The target is a glutathione transferase from Panagrolaimus.

Target sequence: MENAQIDSIFDIYKDAFKEAAGIYMWVKSPYYNQVPVFYHEIVEKQYGKLEDMKPKYDEAIEFYWPLIQKRLDKSGTGFFVSKLSWADFFLADKIETAMNLDENFEKKFPKMIEYKNRIHSEPKIQEYLKNRKESFY

Starting nanobody, numbered sequentially along the chain: QVQLQESGGGLVQAGGSLRLSCAASGNSFSLPFMGWYRQAPGKEREFVAAISNKGITGYADSVKGRFTISRDNAKNTVYLQMNSLKPEDTAVYYCASLIGRYWGQGTQVTVSS

Predicted starting complex, target first:
Amino acid sequence: MENAQIDSIFDIYKDAFKEAAGIYMWVKSPYYNQVPVFYHEIVEKQYGKLEDMKPKYDEAIEFYWPLIQKRLDKSGTGFFVSKLSWADFFLADKIETAMNLDENFEKKFPKMIEYKNRIHSEPKIQEYLKNRKESFY
Amino acid sequence: QVQLQESGGGLVQAGGSLRLSCAASGNSFSLPFMGWYRQAPGKEREFVAAISNKGITGYADSVKGRFTISRDNAKNTVYLQMNSLKPEDTAVYYCASLIGRYWGQGTQVTVSS
């Protein structure tokens, strides 16, 4: 069922990018420099430095995006399921995050860039981006 | 979206104790770091304590040894045990998750001399 497919991409994303992979994204965000220094100490103690976290982030990228591309190709509609849904807006947002964090993402996943651009042309995207604009996690 | 709700504040005499609770709810990503902040009248909000989802803690120097932060991941709840309270601990105490930039509404703690 399409709702189960849609829910699964969120759950798979959360599992793939949890712990060190997710913290890598937060540490790379502009918000990390705005927290008390005690957070930096706890993060380093629990997750190490960026060089320790990056391999976990890379593993998550190499697991998640090929999966999404395969499902998008199977759909055959240009949308994740039969028509435009919140899944497309979620995925487009996360593609943008991946592009910001990995200069090679576009070369690795050019179909994801094409998909993101198509979804970002949709009239309803501004409501979604307004509600999700400040999240890097 | 995550919602944070503090409870447990009140009036206590110097030397006394209070335990604050922060219940987290929502259907977003997990909250790997939770913290407590406080703001006294006319002062800037200041960091008090933080805890990771694996129990690693950090404290402001002003509360170290007197306050203990803990969490129950099954209940999505964070606690601040405040012992040996002083009048200068008087403030509104806020629970926060800085990854998602979520803040609670605050709970008043008043320590009388």

Every complex described here is a computed model, and every binding outcome is a prediction from those models rather than a measurement.

The first variant, I56V/I99L, is far less likely to bind than the starting design, by the model. Originally, binder I56 in CDR2 rests against target I42, K45 and Q46, while I99 in CDR3 lies against target W26. Both substitutions look mild, since one removes a methyl group and the other moves a branch point, yet the variant has no reliable placement on the target. Shape may matter as much as hydrophobicity here, though either substitution could be responsible. The starting design remains the current lead.

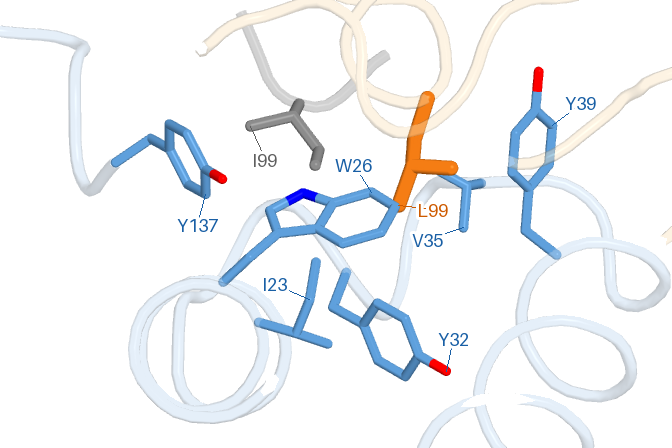
I99L laid onto the earlier design's pose near target W26, V35 and Y39, with the old side chain gray, the new one orange and target residues blue. The close-ups each come from a single predicted structure, whose polar contacts are dashed; the text counts only contacts that most of the models share.

G58A leaves predicted affinity about the same. This CDR2 glycine only grazes target I42, whereas alanine's methyl group reaches both F38 and I42, and binder L98 picks up target W26. There is evidently room for a methyl, but the added contacts bring no clear benefit and G58 stays.

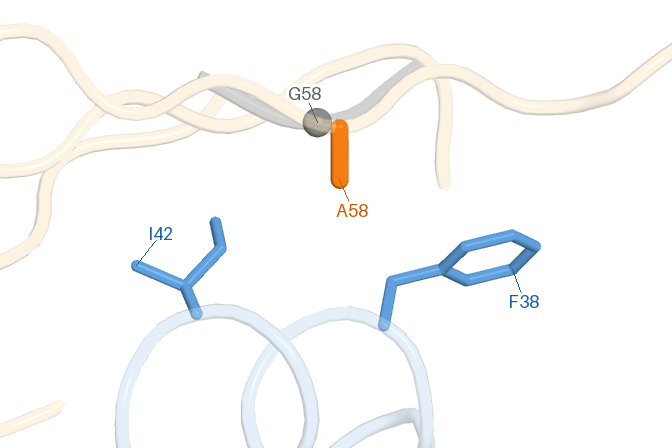
G58A beside target F38 and I42.

With S30G/F33P in CDR1, the modelled interaction gets much weaker. Binder S30 has no lasting contact with the target, but F33 sits among I23, W26, Y39, I42, V43 and Y47, a largely hydrophobic helical surface. The variant cannot be placed with confidence. Proline offers less reach and restricts the backbone, making it the likelier culprit, although glycine could also loosen the loop.

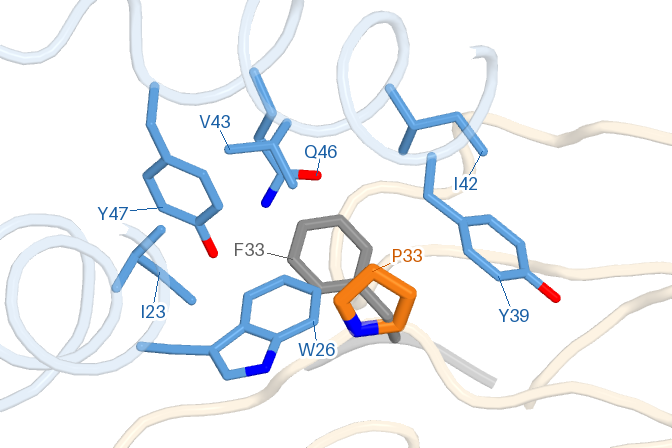
F33P with target I23, W26, Y39, I42, V43 and Y47.

S52M/I99R gives a far lower predicted affinity. In the current lead, S52 in CDR2 hydrogen bonds to target Q46, and I99 covers part of W26. Methionine gives up the hydroxyl and adds bulk, while arginine puts a charge where a compact hydrocarbon was. Either could explain why no dependable complex emerges.

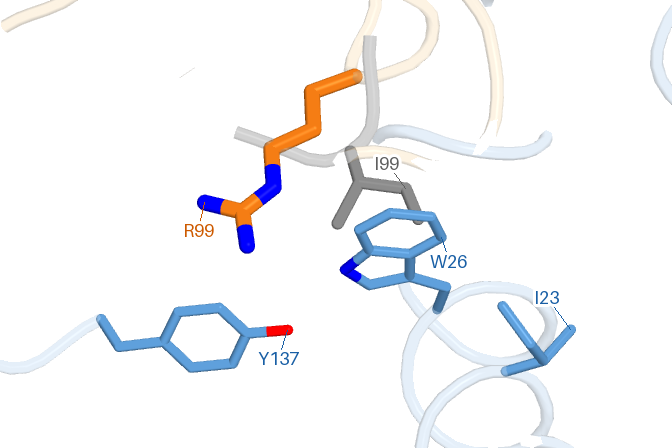
I99R near target I23, W26 and Y137.

P32L/I56E is about as likely to bind as the current lead, by the model. Binder P32 leans on target I23, while leucine only brushes E19, I23 and Y47. E56 keeps I42 and K45 and forms a salt bridge with the lysine, but leaves Q46. Elsewhere, binder F29 gains G22 and I23, F33 loses Y39, and the hydrogen bonds from binder Y37 to Y39 and binder N53 to E19 disappear. The gains and losses seem to cancel, and neither substitution is kept.

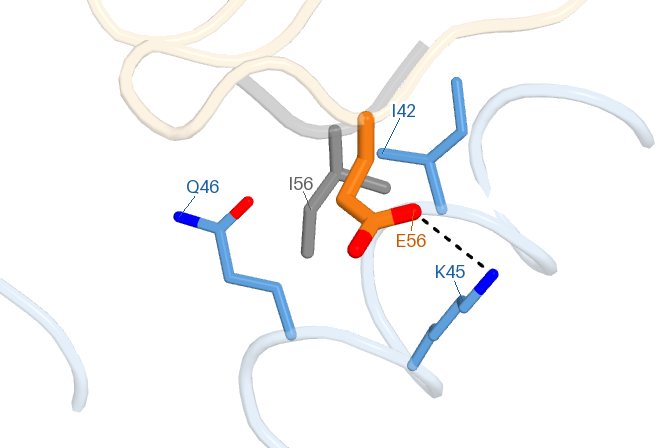
I56E beside target I42, K45 and Q46.

For A50T/L98V, the modelled interaction gets stronger. A50 in CDR2 touches only target Y39, whereas threonine also reaches F38 and hydrogen bonds to Y39. In CDR3, L98 contacts V35 and Y39, and the shorter valine contacts W26 and Y39. Binder Y37 loses its own hydrogen bond to Y39, and F33 loses Y47. Small branched side chains appear to fit well around the target tyrosine, though this pair alone cannot show which substitution helps. It becomes the current lead.

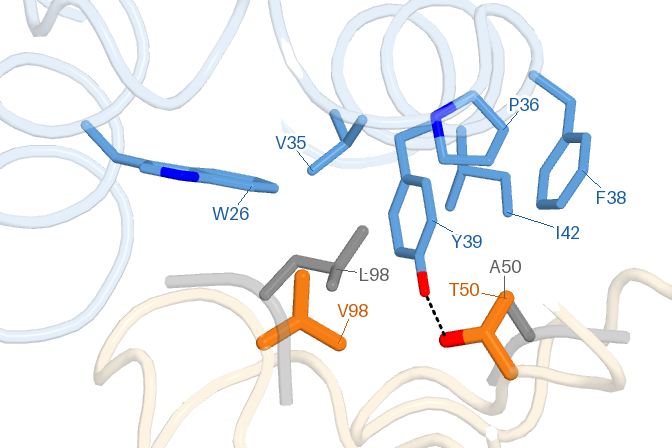
L98V and A50T with target W26, V35, F38 and Y39.

S52R on that new background makes predicted affinity drop sharply. The serine's hydrogen bond to target Q46 gives way to a complex too uncertain to interpret. Arginine can donate hydrogen bonds too, so its length or charge is the more probable problem. Together with the earlier methionine variant, this suggests that position 52 has little room for a long side chain.

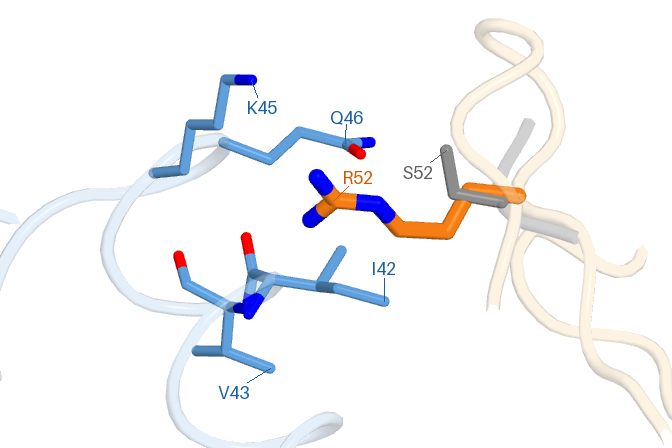
S52R laid onto the earlier design's pose, near target I42, V43, K45 and Q46.

L31M/T50K is much less likely to bind, by the model. L31 in CDR1 makes no consistent target contact, while T50 nestles against F38 and Y39 and hydrogen bonds to the latter. The variant finds no convincing binding position. A long, charged lysine probably fits poorly against those rings, but an effect of M31 on the loop cannot be excluded.

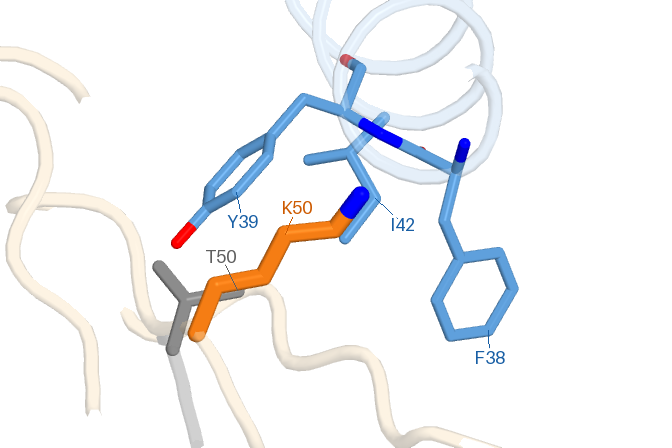
T50K beside target F38, Y39 and I42.

Predicted affinity is essentially unchanged by K54R. The CDR2 lysine lies along target Q46. Arginine keeps that contact and adds a hydrogen bond to the Q46 backbone and a salt bridge with E19. Such polar contacts may gain little because they replace interactions with water. K54 is retained.

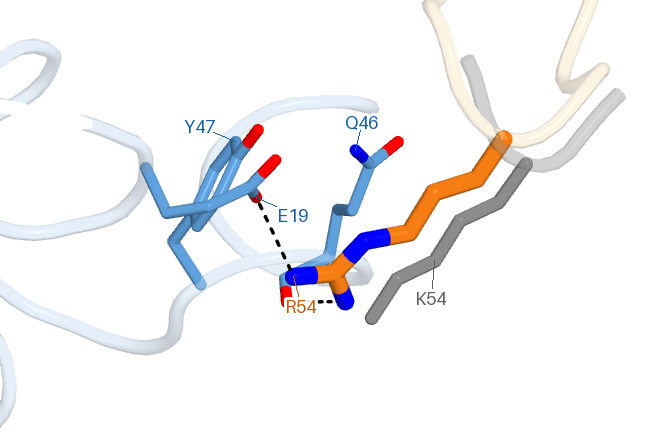
K54R with target E19, Q46 and Y47.

With P32R/I99A, the modelled interaction gets weaker. R32 keeps proline's contact with target I23 and adds Y47, including a hydrogen bond. A99 leaves W26 for V35 and Y39, and the whole binder shifts. Binder F29 gains I23 and W26 and F33 regains Y47, but T50 loses F38 and its hydrogen bond to Y39, and N53 loses its bond to E19. Removing the isoleucine that braces against W26 may allow this slide, although the two substitutions are not separated. The current lead stands.

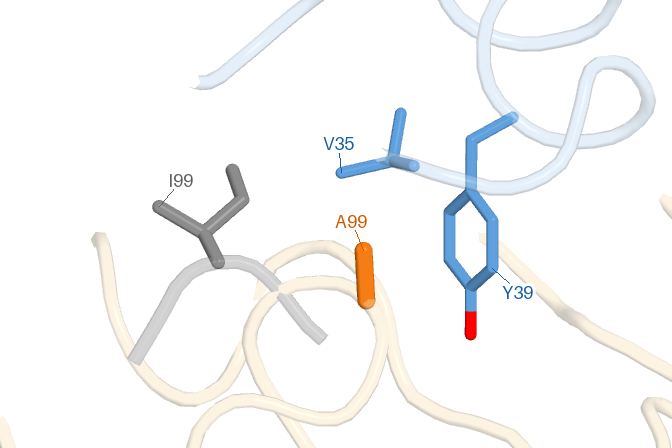
I99A near target V35 and Y39, with the old binder laid onto the new pose.

V98R makes binding far less likely, by the model. Valine is tucked against target W26 and Y39, and with arginine there is no trustworthy complex to inspect. Since both leucine and valine are accommodated here, the likely problem is forcing a long, charged group into a snug hydrophobic site.

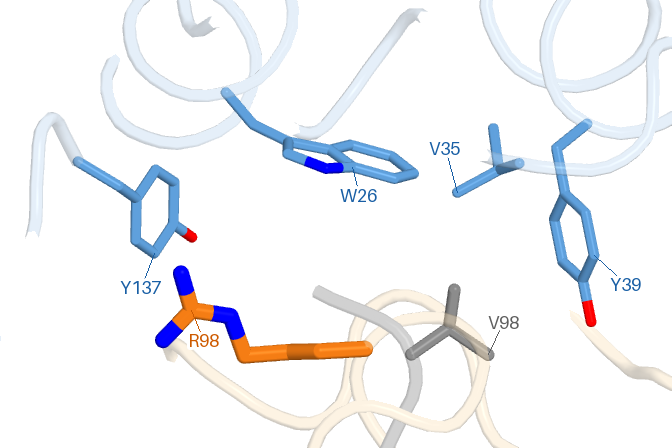
V98R among target W26, V35, Y39 and Y137.

P32I raises predicted affinity. Proline contacts target I23, whereas isoleucine lies against E19. Binder F29 now meets I23, and I56 settles against Q46. Replacing proline may let CDR1 seat itself better, but the earlier leucine and arginine variants, each with a second substitution, gave no gain, so isoleucine's particular shape may count too. This variant takes over as the current lead.

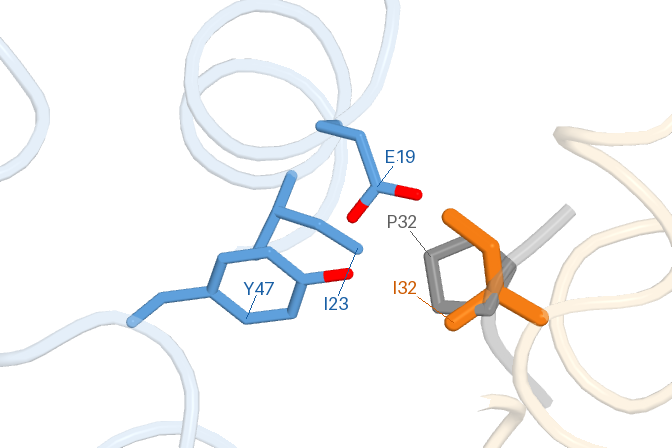
P32I beside target E19, I23 and Y47.

The modelled interaction gets far weaker with I56S/I99Y. In the current lead, I56 spans target I42, K45 and Q46, and I99 touches W26 and F136. Serine removes most of the nonpolar surface at one site, while tyrosine adds a large ring at the other. No well-defined complex results, so lost contact cannot be distinguished from crowding.

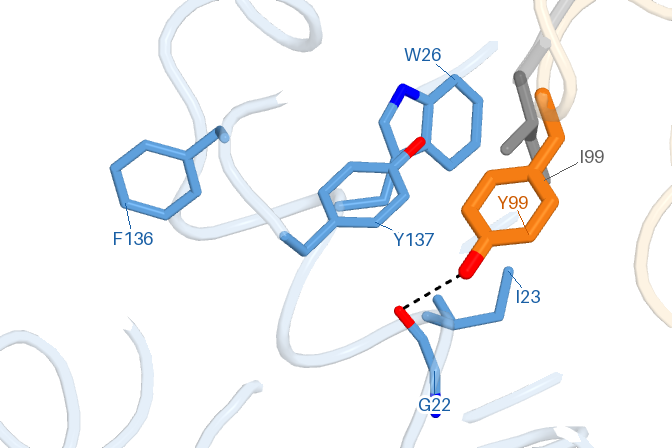
I99Y near target I23, W26, F136 and Y137.

I32R/T50A leaves predicted affinity roughly where it is. R32 replaces isoleucine's contact with target E19 with a salt bridge, and hydrogen bonds to Y47 and the K18 backbone. A50 still touches Y39 but gives up the hydrogen bond and F38. Binder F29 gains K18, F33 gains Y47 and Y37 gains P36, while N53 loses its bond to E19 and Y102 loses K133. The new polar network brings no net advantage in this pairing, so I32 and T50 stay.

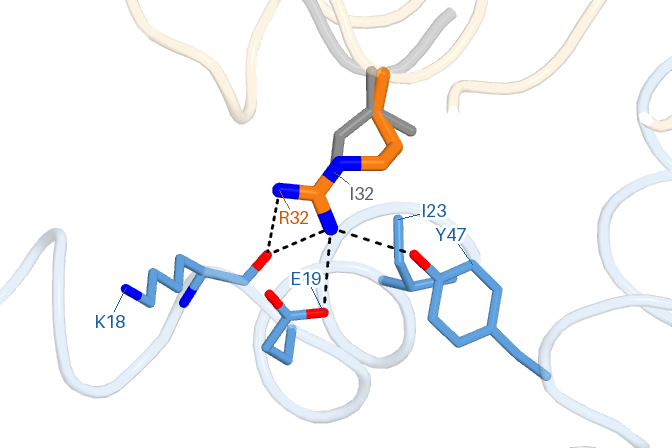
I32R with target K18, E19, I23 and Y47.

F33L/T50A is more likely to bind, by the model. F33 contacts target W26, Y39, I42 and V43, whereas leucine keeps just W26 and Y39. A50 again retains only its Y39 contact. Meanwhile, framework Y37 of the binder closes against P36 and Y39 and recovers its hydrogen bond to Y39. The smaller side chains may let the framework sit closer, though neither is tested alone. The result also suggests that threonine at 50 is dispensable. Both substitutions enter the current lead.

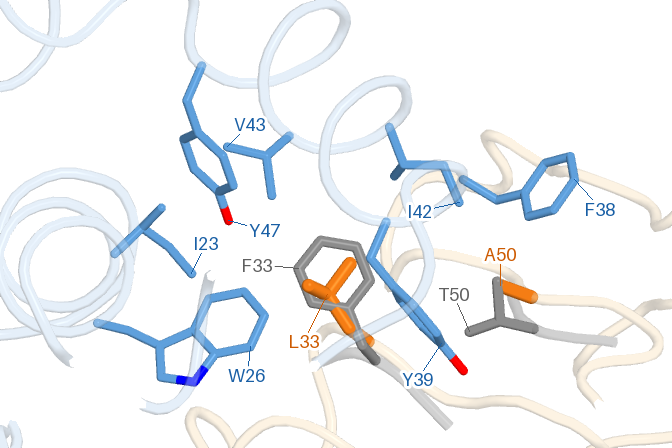
F33L and T50A with target W26, F38, Y39, I42 and V43.

With I99T, predicted affinity is lower. Isoleucine bridges target W26 and Y137, while threonine reaches only W26, and binder F29 gains a contact with that tryptophan. Threonine keeps the branching but is shorter and more polar, so it probably covers this aromatic patch less well. The result fits the other variants that change position 99, all of which fare worse than their leads. I99 is kept.

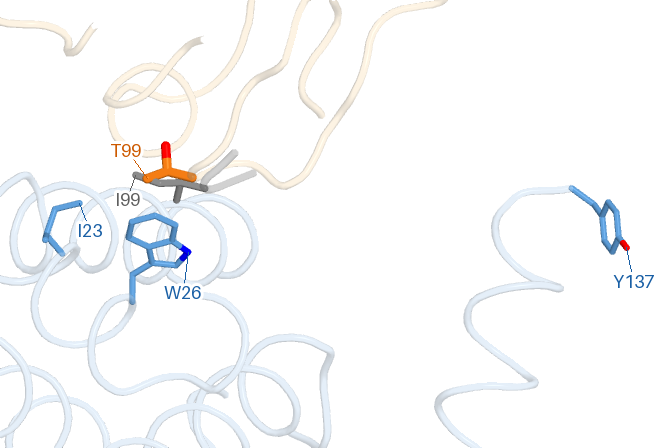
I99T near target I23, W26 and Y137.

The best design overall carries P32I/F33L/L98V, with position 50 back at alanine. Its modelled interface is confident, and its predicted affinity is far higher than that of the start.

Final sequence: QVQLQESGGGLVQAGGSLRLSCAASGNSFSLILMGWYRQAPGKEREFVAAISNKGITGYADSVKGRFTISRDNAKNTVYLQMNSLKPEDTAVYYCASVIGRYWGQGTQVTVSS

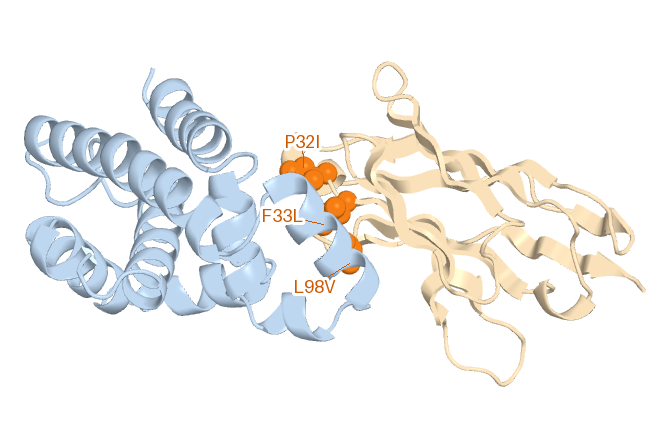
The whole final complex, with the target pale blue, the binder pale orange and side chains that differ from the start as orange spheres.

The predictions favor a binder that fits closely around target W26 and Y39 with medium-sized aliphatic side chains: leucine at 33, valine at 98 and isoleucine at 99, which also reaches Y137. Position 50 suits a small residue, alanine or threonine. Framework Y37 and F47 cover the target's P36, F38 and Y39 patch, with Y37 hydrogen bonding to Y39. In CDR1, isoleucine is favored at 32, beside target E19 and I23, with F29 nearby. Around target Q46, the favored arrangement is a small serine at 52, N53 hydrogen bonding to both Q46 and E19, and I56 lying along the helix. Binder G100, R101 and Y102 complete the edge at target K133 and Y31, though they, like F29, Y37, F47 and N53, are never varied.

The predictions most clearly disfavor arginine at 52 or 98 and threonine at 99. From paired substitutions, they also caution against other replacements of I99, proline at 33, lysine at 50, methionine at 52, and valine or serine at 56. Variants that add salt bridges from 32, 54 or 56 bring no predicted gain, so a close nonpolar fit looks more valuable on this surface than extra charge pairing.